# A minibinder against the strand and loop surface of GrpE

The binder covers a surface of Rhodobacterales GrpE formed by β-strands and their adjoining loops. This patch offers exposed backbone for hydrogen bonding, surrounded by largely nonpolar side chains.

Target sequence: MTDQNEQPMDDFLNDPLADQDEDAVLRLTAERDEMRDKWMRALADAENSRKRADKDRRDAENYGGSRLARDLLPVHDALTRALDAATDEQRAAASALIEGVDLTLRELSNVFTKHGITVIRPELGEKFDPTFHEAMFEAPAPGTVAGEVIQVMDNGFRLHDRLLRPAKVGVSSTPAS

Starting design, a 76-residue minibinder: GEELVVEMRVFEDRRNTYIIYVYYDPETGSYRMIVDHERDGEFIDSHEIDPGELSSDGLEMRYTVYEIYLEWRRSQ

Structure prediction before any mutation:
């Protein structure tokens, strides 16, 4: 203490400098509140920016190979067609070559699976799904109802949850009698 | 008379559809193939194509007819 240098409260309360001090406190409080609001907005912006950066990084990891994957689909198609076109005579005469091509296709498919590429292989009689299928034609077909897949022209492919290429199908137009 | 054995709508793009009709004449054993062109739902023209011999199996016939259509379209 503490000799308090006590002055009469009236002198303190009537001091013109006390009025200036009160105005200064109000102004400094408003400035502090404004700075705190700016600081809180900056924190929110930083957090939103961090969340966006994390999402962009995950998307780049999952989808950065999307163009390469699309360009590899014709390679997968060509290998599939080569095996499908091989006759029993060709398979017997060049069995090691055919097995090599078959192994190559299986390895390519394994690489696709590893990177999140899955095949869209509709079954005959499956309901047409415009999300993953492209209807190349429709025709009546006995034993079917409209909207059922009756032919598969090409398999489709997806990369995780994005479509790389739809399956190309023929669809029944047979009325549900 | 002639018997309609295939009716197939081919979706070329958003505006153009081709309707394929294949008729079989049991008296001659021959097939006729008609291709109608529609654009934005309106009839444009019609073409007759000789499909040659076709399998009587419905799935094989549709596949062969579709391939004949594709070859014809490439020549157009």
């Amino acid at each position: 203490m503490t000799d308090q240098n006590e002055q009469p409260m009236d002198d303190f309360l009537n001091d013109p400098l006390a009025d200036q001090d009160e105005d200064a406190v109000l102004r400094l409080t408003a400035e502090r509140d404004e700075m705190r609001d700016k600081w809180m907005r900056a924190l929110a912006d930083a957090e939103n920016s961090r969340k966006r950066a994390d999402k962009d990084r995950r998307d780049a990891e999952n989808y950065g190979g999307s163009r390469l994957a699309r360009d590899l689909l014709p390679v997968h198609d060509a290998l599939t067609r080569a095996l499908d076109a091989a006759t029993d005579e060709q398979r017997a005469a060049a069995s090691a070559l055919i097995e090599g091509v078959d192994l190559t296709l299986r390895e390519l498919s394994n690489v696709f699976t590893k990177h999140g590429i899955t095949v869209i292989r509709p079954e005959l009689g499956e309901k047409f799904d415009p999300t993953f299928h492209e209807a190349m034609f429709e025709a009546p077909a006995p034993g079917t109802v409209a909207g059922e897949v009756i032919q598969v022209m090409d398999n489709g492919f997806r990369l995780h949850d994005r479509l790389l290429r739809p399956a190309k199908v023929g669809v029944s137009s047979t009325p549900a009698s | 008379g002639e018997e309609l054995v295939v009716e197939m709508r081919v979706f070329e793009d958003r505006r153009n559809t081709y309707i394929i009709y294949v008729y079989y004449d049991p008296e001659t054993g021959s097939y006729r193939m008609i291709v109608d062109h529609e654009r934005d739902g309106e009839f444009i023209d019609s073409h007759e194509i000789d499909p040659g011999e076709l399998s009587s199996d419905g799935l094989e016939m549709r596949y062969t007819v579709y391939e004949i259509y594709l070859e014809w379209r490439r020549s157009q």

In the starting design, the binder's first strand pairs its backbone with the target's, R9 with target E138 and F11 with target M136, while M8 lies against target F137 and A139. The binder's helix contributes L59, R62, Y63 and Y66. All structures and outcomes here are computed predictions, not laboratory measurements. Each mutant is built on the running best and compared with it.

## The paired strand and the helix beside it

The first mutant, F to W at position 11, is predicted to bind much worse. Besides its backbone bond, binder F11 rests against target F137 and E138, whereas the tryptophan mutant has no reliable bound pose. The larger ring may not fit beside the paired strands.

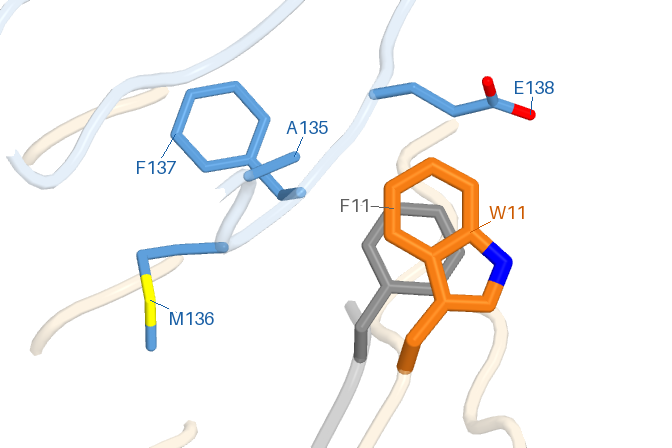
F to W at position 11, with the old side chain in gray, the new one in orange and target A135, M136, F137 and E138 in blue. These views use one predicted model apiece and draw its polar contacts as dashes; a bond that most other predictions lack is treated as absent in the text.

With R to W at position 9, predicted binding is also much weaker. The arginine contacts target E138, but with tryptophan the binder cannot be placed with confidence. A bulky aromatic group probably suits this acidic neighbour poorly.

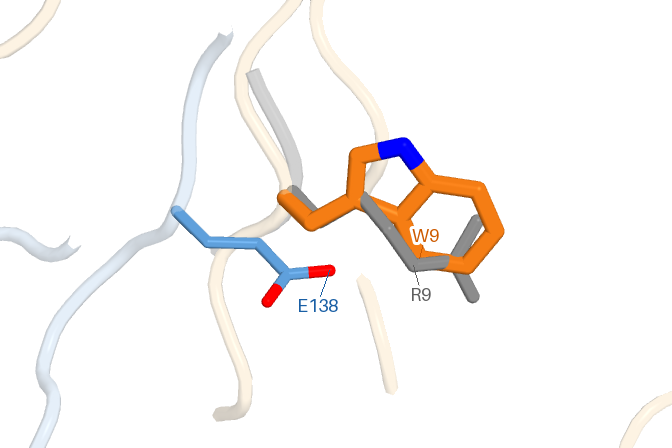
R to W at position 9 beside target E138, with the mutant laid onto the earlier pose.

Combining E to D at position 7 with Y to N at position 66 is expected to reduce affinity sharply. Binder E7 only grazes the target, while Y66 covers target F137 and M153. The mutant has no dependable pose. Loss of the aromatic ring is the likelier cause, although the edits are not separated.

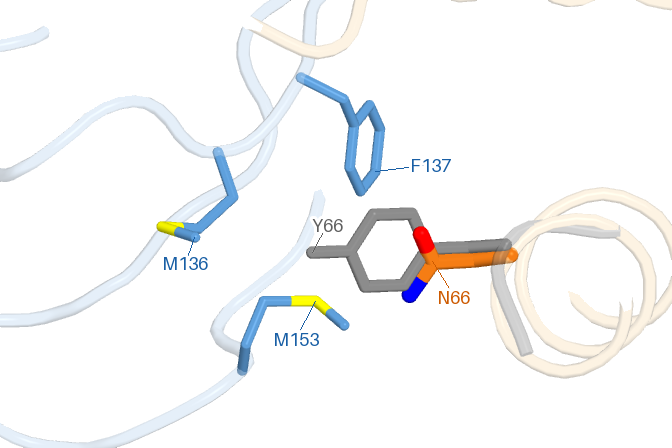
Y to N at position 66 near target M136, F137 and M153, with the mutant laid onto the earlier pose.

The mutant with Y to R at position 63 is predicted to bind better and becomes the running best. The tyrosine contacts target M153, whereas the arginine lies against Q151, plausibly a good partner for a long polar side chain. Elsewhere, binder L59 reaches target I150, and binder R62 meets target A141 and hydrogen-bonds to the backbone of P140. Binder R9 loses its packing against target E138.

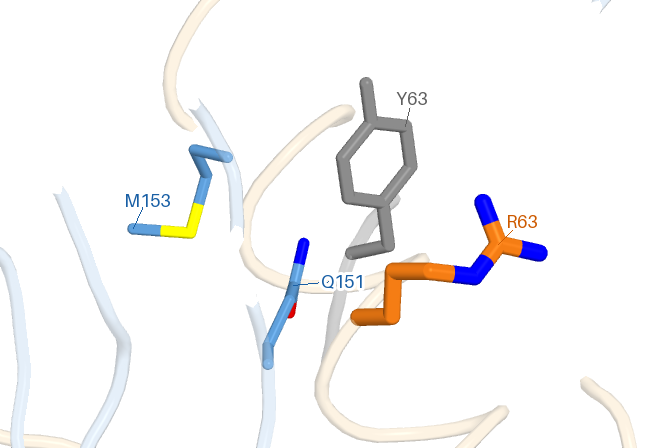
Y to R at position 63, with target Q151 and M153.

Together, M to F at position 8 and Y to D at position 66 weaken predicted binding. Binder F8 keeps target A139 but loses F137, and D66 makes no lasting contact. The binder shifts, gaining contacts along its first strand while its helix gives up target I150, P140 and A141. Aspartate seems ill suited to the nonpolar patch, but either edit could be responsible.

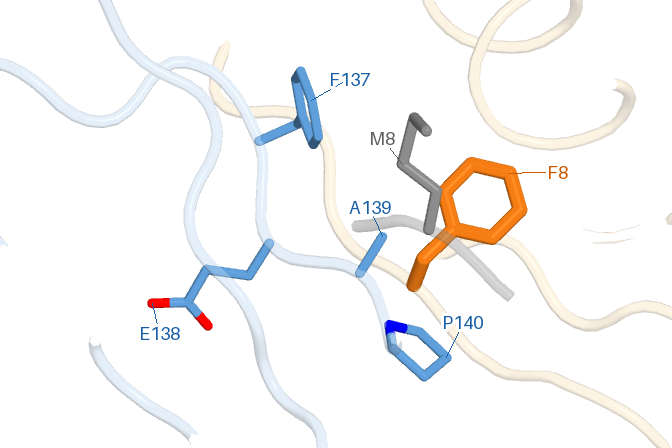
M to F at position 8, with target F137, E138, A139 and P140.

## The target loop and the neighbouring strand

Changing G to P at position 58 is expected to reduce affinity greatly. The glycine brushes target P142, but the proline finds no stable partner. Binder L59 loses target I150, and binder R62 leaves target P140 and A141 for F137. A rigid proline may be incompatible with the way this helix holds the loop.

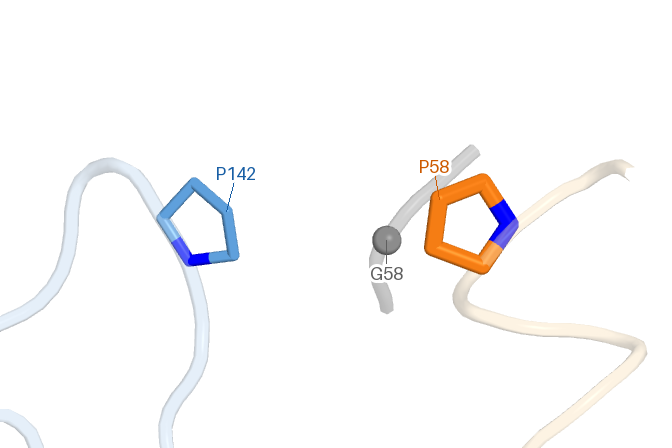
G to P at position 58, with target P142.

Predicted binding is weaker with V to A at position 10. Both residues touch target M136 and F137 only lightly, so the contacts do not explain the result. Valine favors β-structure more than alanine does and may help keep the binder's strand in shape.

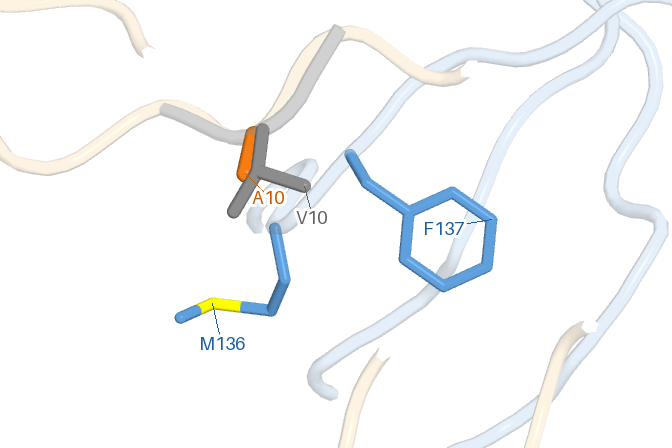
V to A at position 10, with target M136 and F137.

The next mutant, R to M at position 62, is predicted to bind much worse. The arginine bonds to the backbone of target P140 and rests on A141, and its replacement leaves no trustworthy pose. Methionine cannot donate that hydrogen bond and apparently offers nothing to compensate.

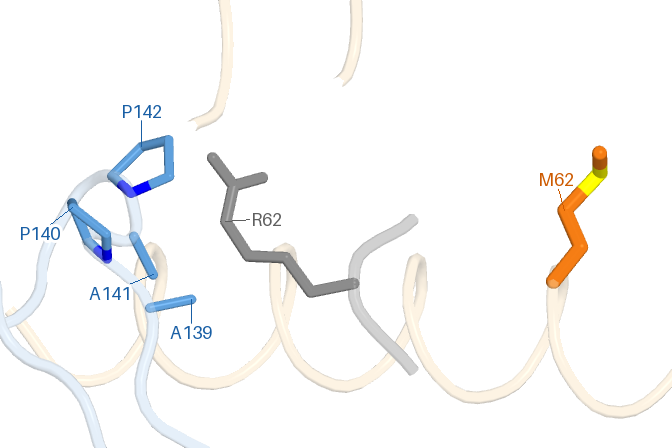
R to M at position 62 near target A139 to P142, with the mutant laid onto the earlier pose.

Pairing I to L at position 49 with R to L at position 62 is expected to enhance affinity, and both edits are carried forward. Neither leucine holds a steady contact with the target. The binder instead repositions, bringing its F11 against target A135 and M136 and its M61 against target F137. Binder L59, R63 and Y66 release target I150, Q151 and F137, respectively. The bond to target P140 is thus dispensable in this pose. Position 62 is the more plausible driver, since position 49 has no steady contact to begin with, but neither edit is tested alone.

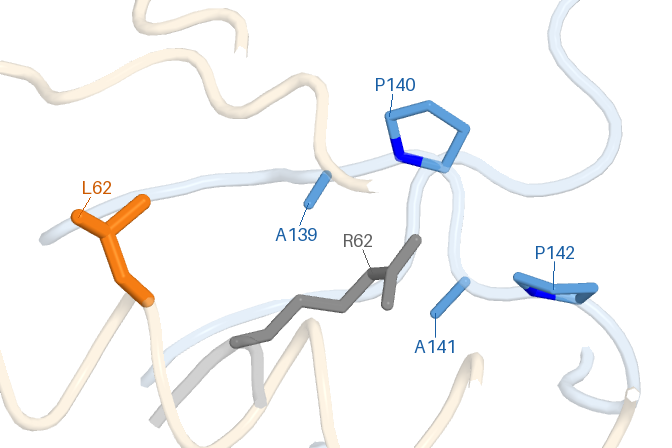
R to L at position 62, with target A139, P140, A141 and P142.

On this background, G to P at position 58 strengthens predicted binding and joins the running best. Where the glycine has no stable contact, the proline sits against target P142. The pose moves again, and binder L59, L62 and R63 meet target I150, A139 and Q151, respectively, while the contacts just gained by binder F11 and M61 disappear. The same edit is strongly unfavorable before the two leucines arrive, which suggests that proline's value depends on how the rest of the helix can settle.

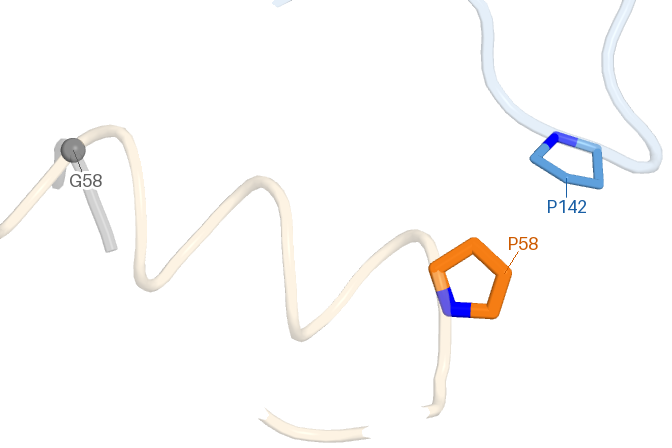
G to P at position 58 beside target P142, with the old binder laid onto the new pose.

## The nonpolar patch and its margins

The mutant carrying V to Y at position 6 and Y to F at position 66 is predicted to bind much worse. Unlike the valine, binder Y6 touches target P140 and bonds to its backbone. F66 covers target F137 and M153, as Y66 does in the running best. Despite gains elsewhere, binder L59 and R63 lose target I150 and Q151. Those losses may outweigh the new bond, though they cannot be assigned to one edit.

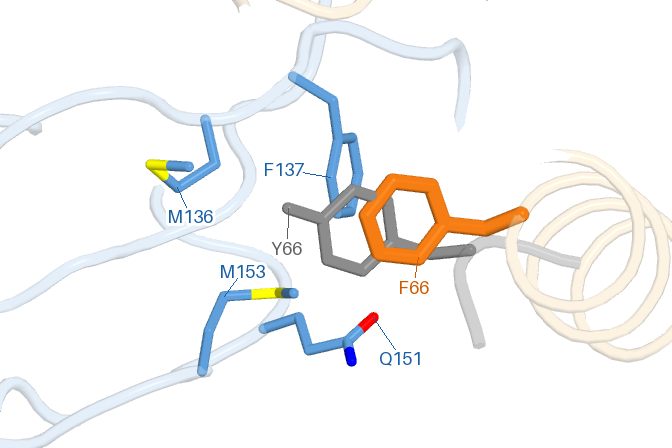
Y to F at position 66, with target M136, F137, Q151 and M153.

With L to F at position 59, predicted binding is about the same, and the leucine stays. The phenylalanine keeps target I150 and adds A141 and T144. The site seems to accommodate a larger nonpolar group without rewarding it.

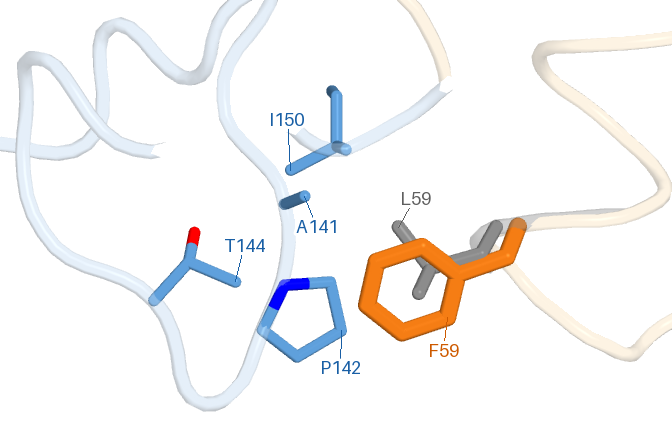
L to F at position 59, with target A141, P142, T144 and I150.

Introducing R to E at position 9 with L to R at position 59 is expected to reduce affinity. Binder E9 preserves the backbone bond but places a negative charge near that of target E138. R59 trades the leucine's packing on target I150 for glancing contact with L124, T144 and I150. Charge repulsion and poorer nonpolar packing could each contribute.

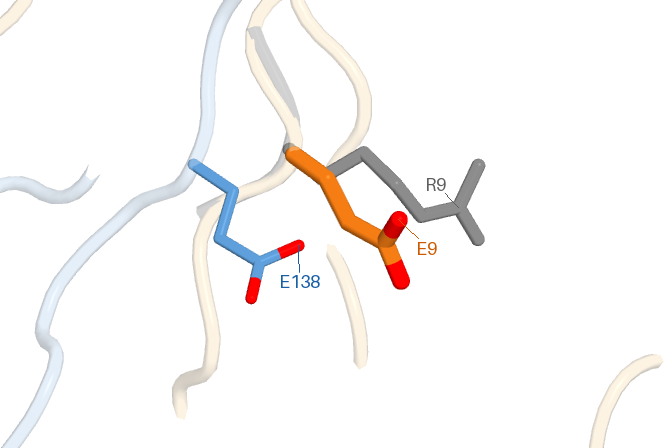
R to E at position 9, with target E138.

The edit S to T at position 30 leaves predicted binding essentially unchanged and is not kept. This position lies in the binder's third strand, where neither side chain makes a steady contact with the target.

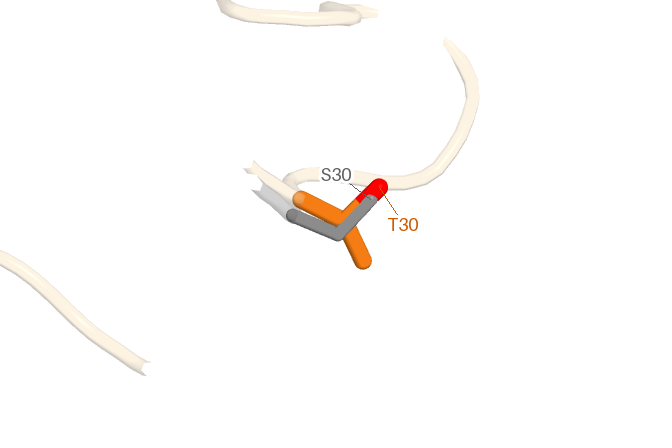
S to T at position 30, with no target residue close enough to be drawn.

When S to T at position 30 accompanies L to I at position 62, expected affinity is again similar, and the running best stands. T30 still lacks a target partner. Binder I62 contacts target F137 and A141 in place of A139, suggesting that either branched nonpolar side chain can serve here.

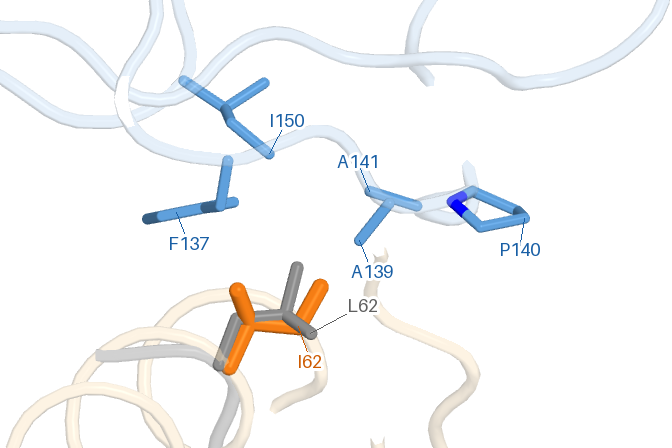
L to I at position 62, with target F137, A139, P140, A141 and I150.

Predicted binding is far weaker with M to F at position 8 and R to K at position 63. Binder F8 retains target F137 and A139, and K63 retains target Q151, so the contacts offer no explanation. Both mutants containing F8 fare worse, hinting that flexible methionine fits better, but each carries a second edit.

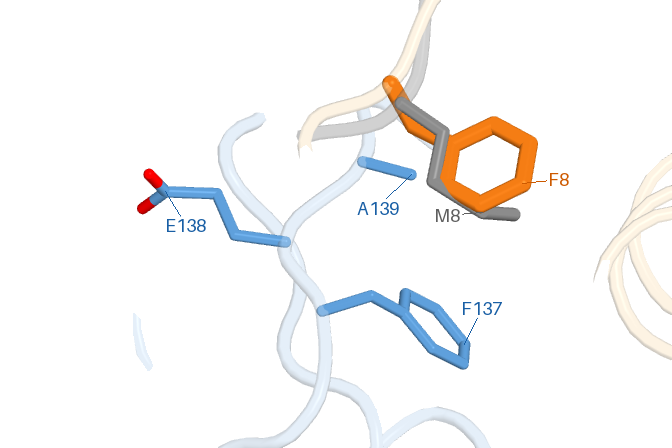
M to F at position 8, with target F137, E138 and A139.

The mutant with R to T at position 9 is predicted to bind about as well as the running best, which keeps its arginine. Threonine, a good strand former, maintains the backbone bond to target E138. A positive charge therefore appears unnecessary here.

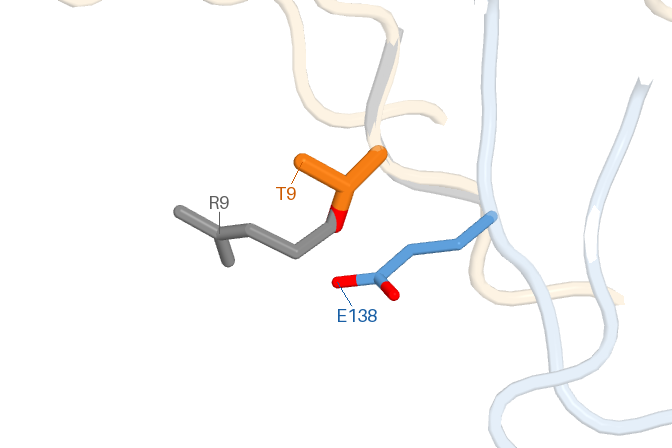
R to T at position 9, with target E138.

## The interface as a whole

The best design overall carries I to L at position 49, G to P at position 58, R to L at position 62 and Y to R at position 63. It is predicted to bind much better than the start, with a confidently modelled interface.

Final sequence: GEELVVEMRVFEDRRNTYIIYVYYDPETGSYRMIVDHERDGEFIDSHELDPGELSSDPLEMLRTVYEIYLEWRRSQ

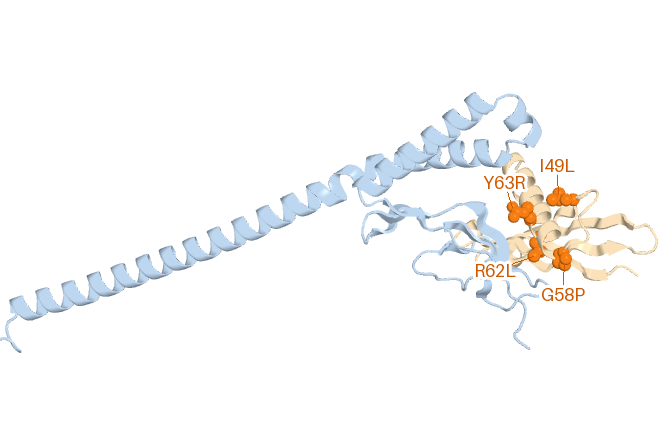
The final complex, with the target in pale blue, the binder in pale orange and side chains that differ from the start as orange spheres.

The predictions favor a binder that pairs a strand with target M136 and E138 and lays a helix over the adjacent surface. On the binder's strand, they favor methionine at position 8 against target F137 and A139, arginine or threonine at 9, valine at 10 and phenylalanine at 11. On its helix, they favor leucine or phenylalanine at 59 against target I150, leucine or isoleucine at 62, arginine at 63 against target Q151, and tyrosine at 66 over target F137 and M153. Proline at 58, against target P142, is favored only once positions 49 and 62 have changed.

The predictions disfavor tryptophan at binder position 9 or 11, alanine at 10 and, in the background tested, methionine at 62. Paired edits add less certain warnings against tyrosine at 6, phenylalanine at 8, glutamate at 9, arginine at 59, lysine at 63 and replacing the tyrosine at 66, particularly with a small polar side chain.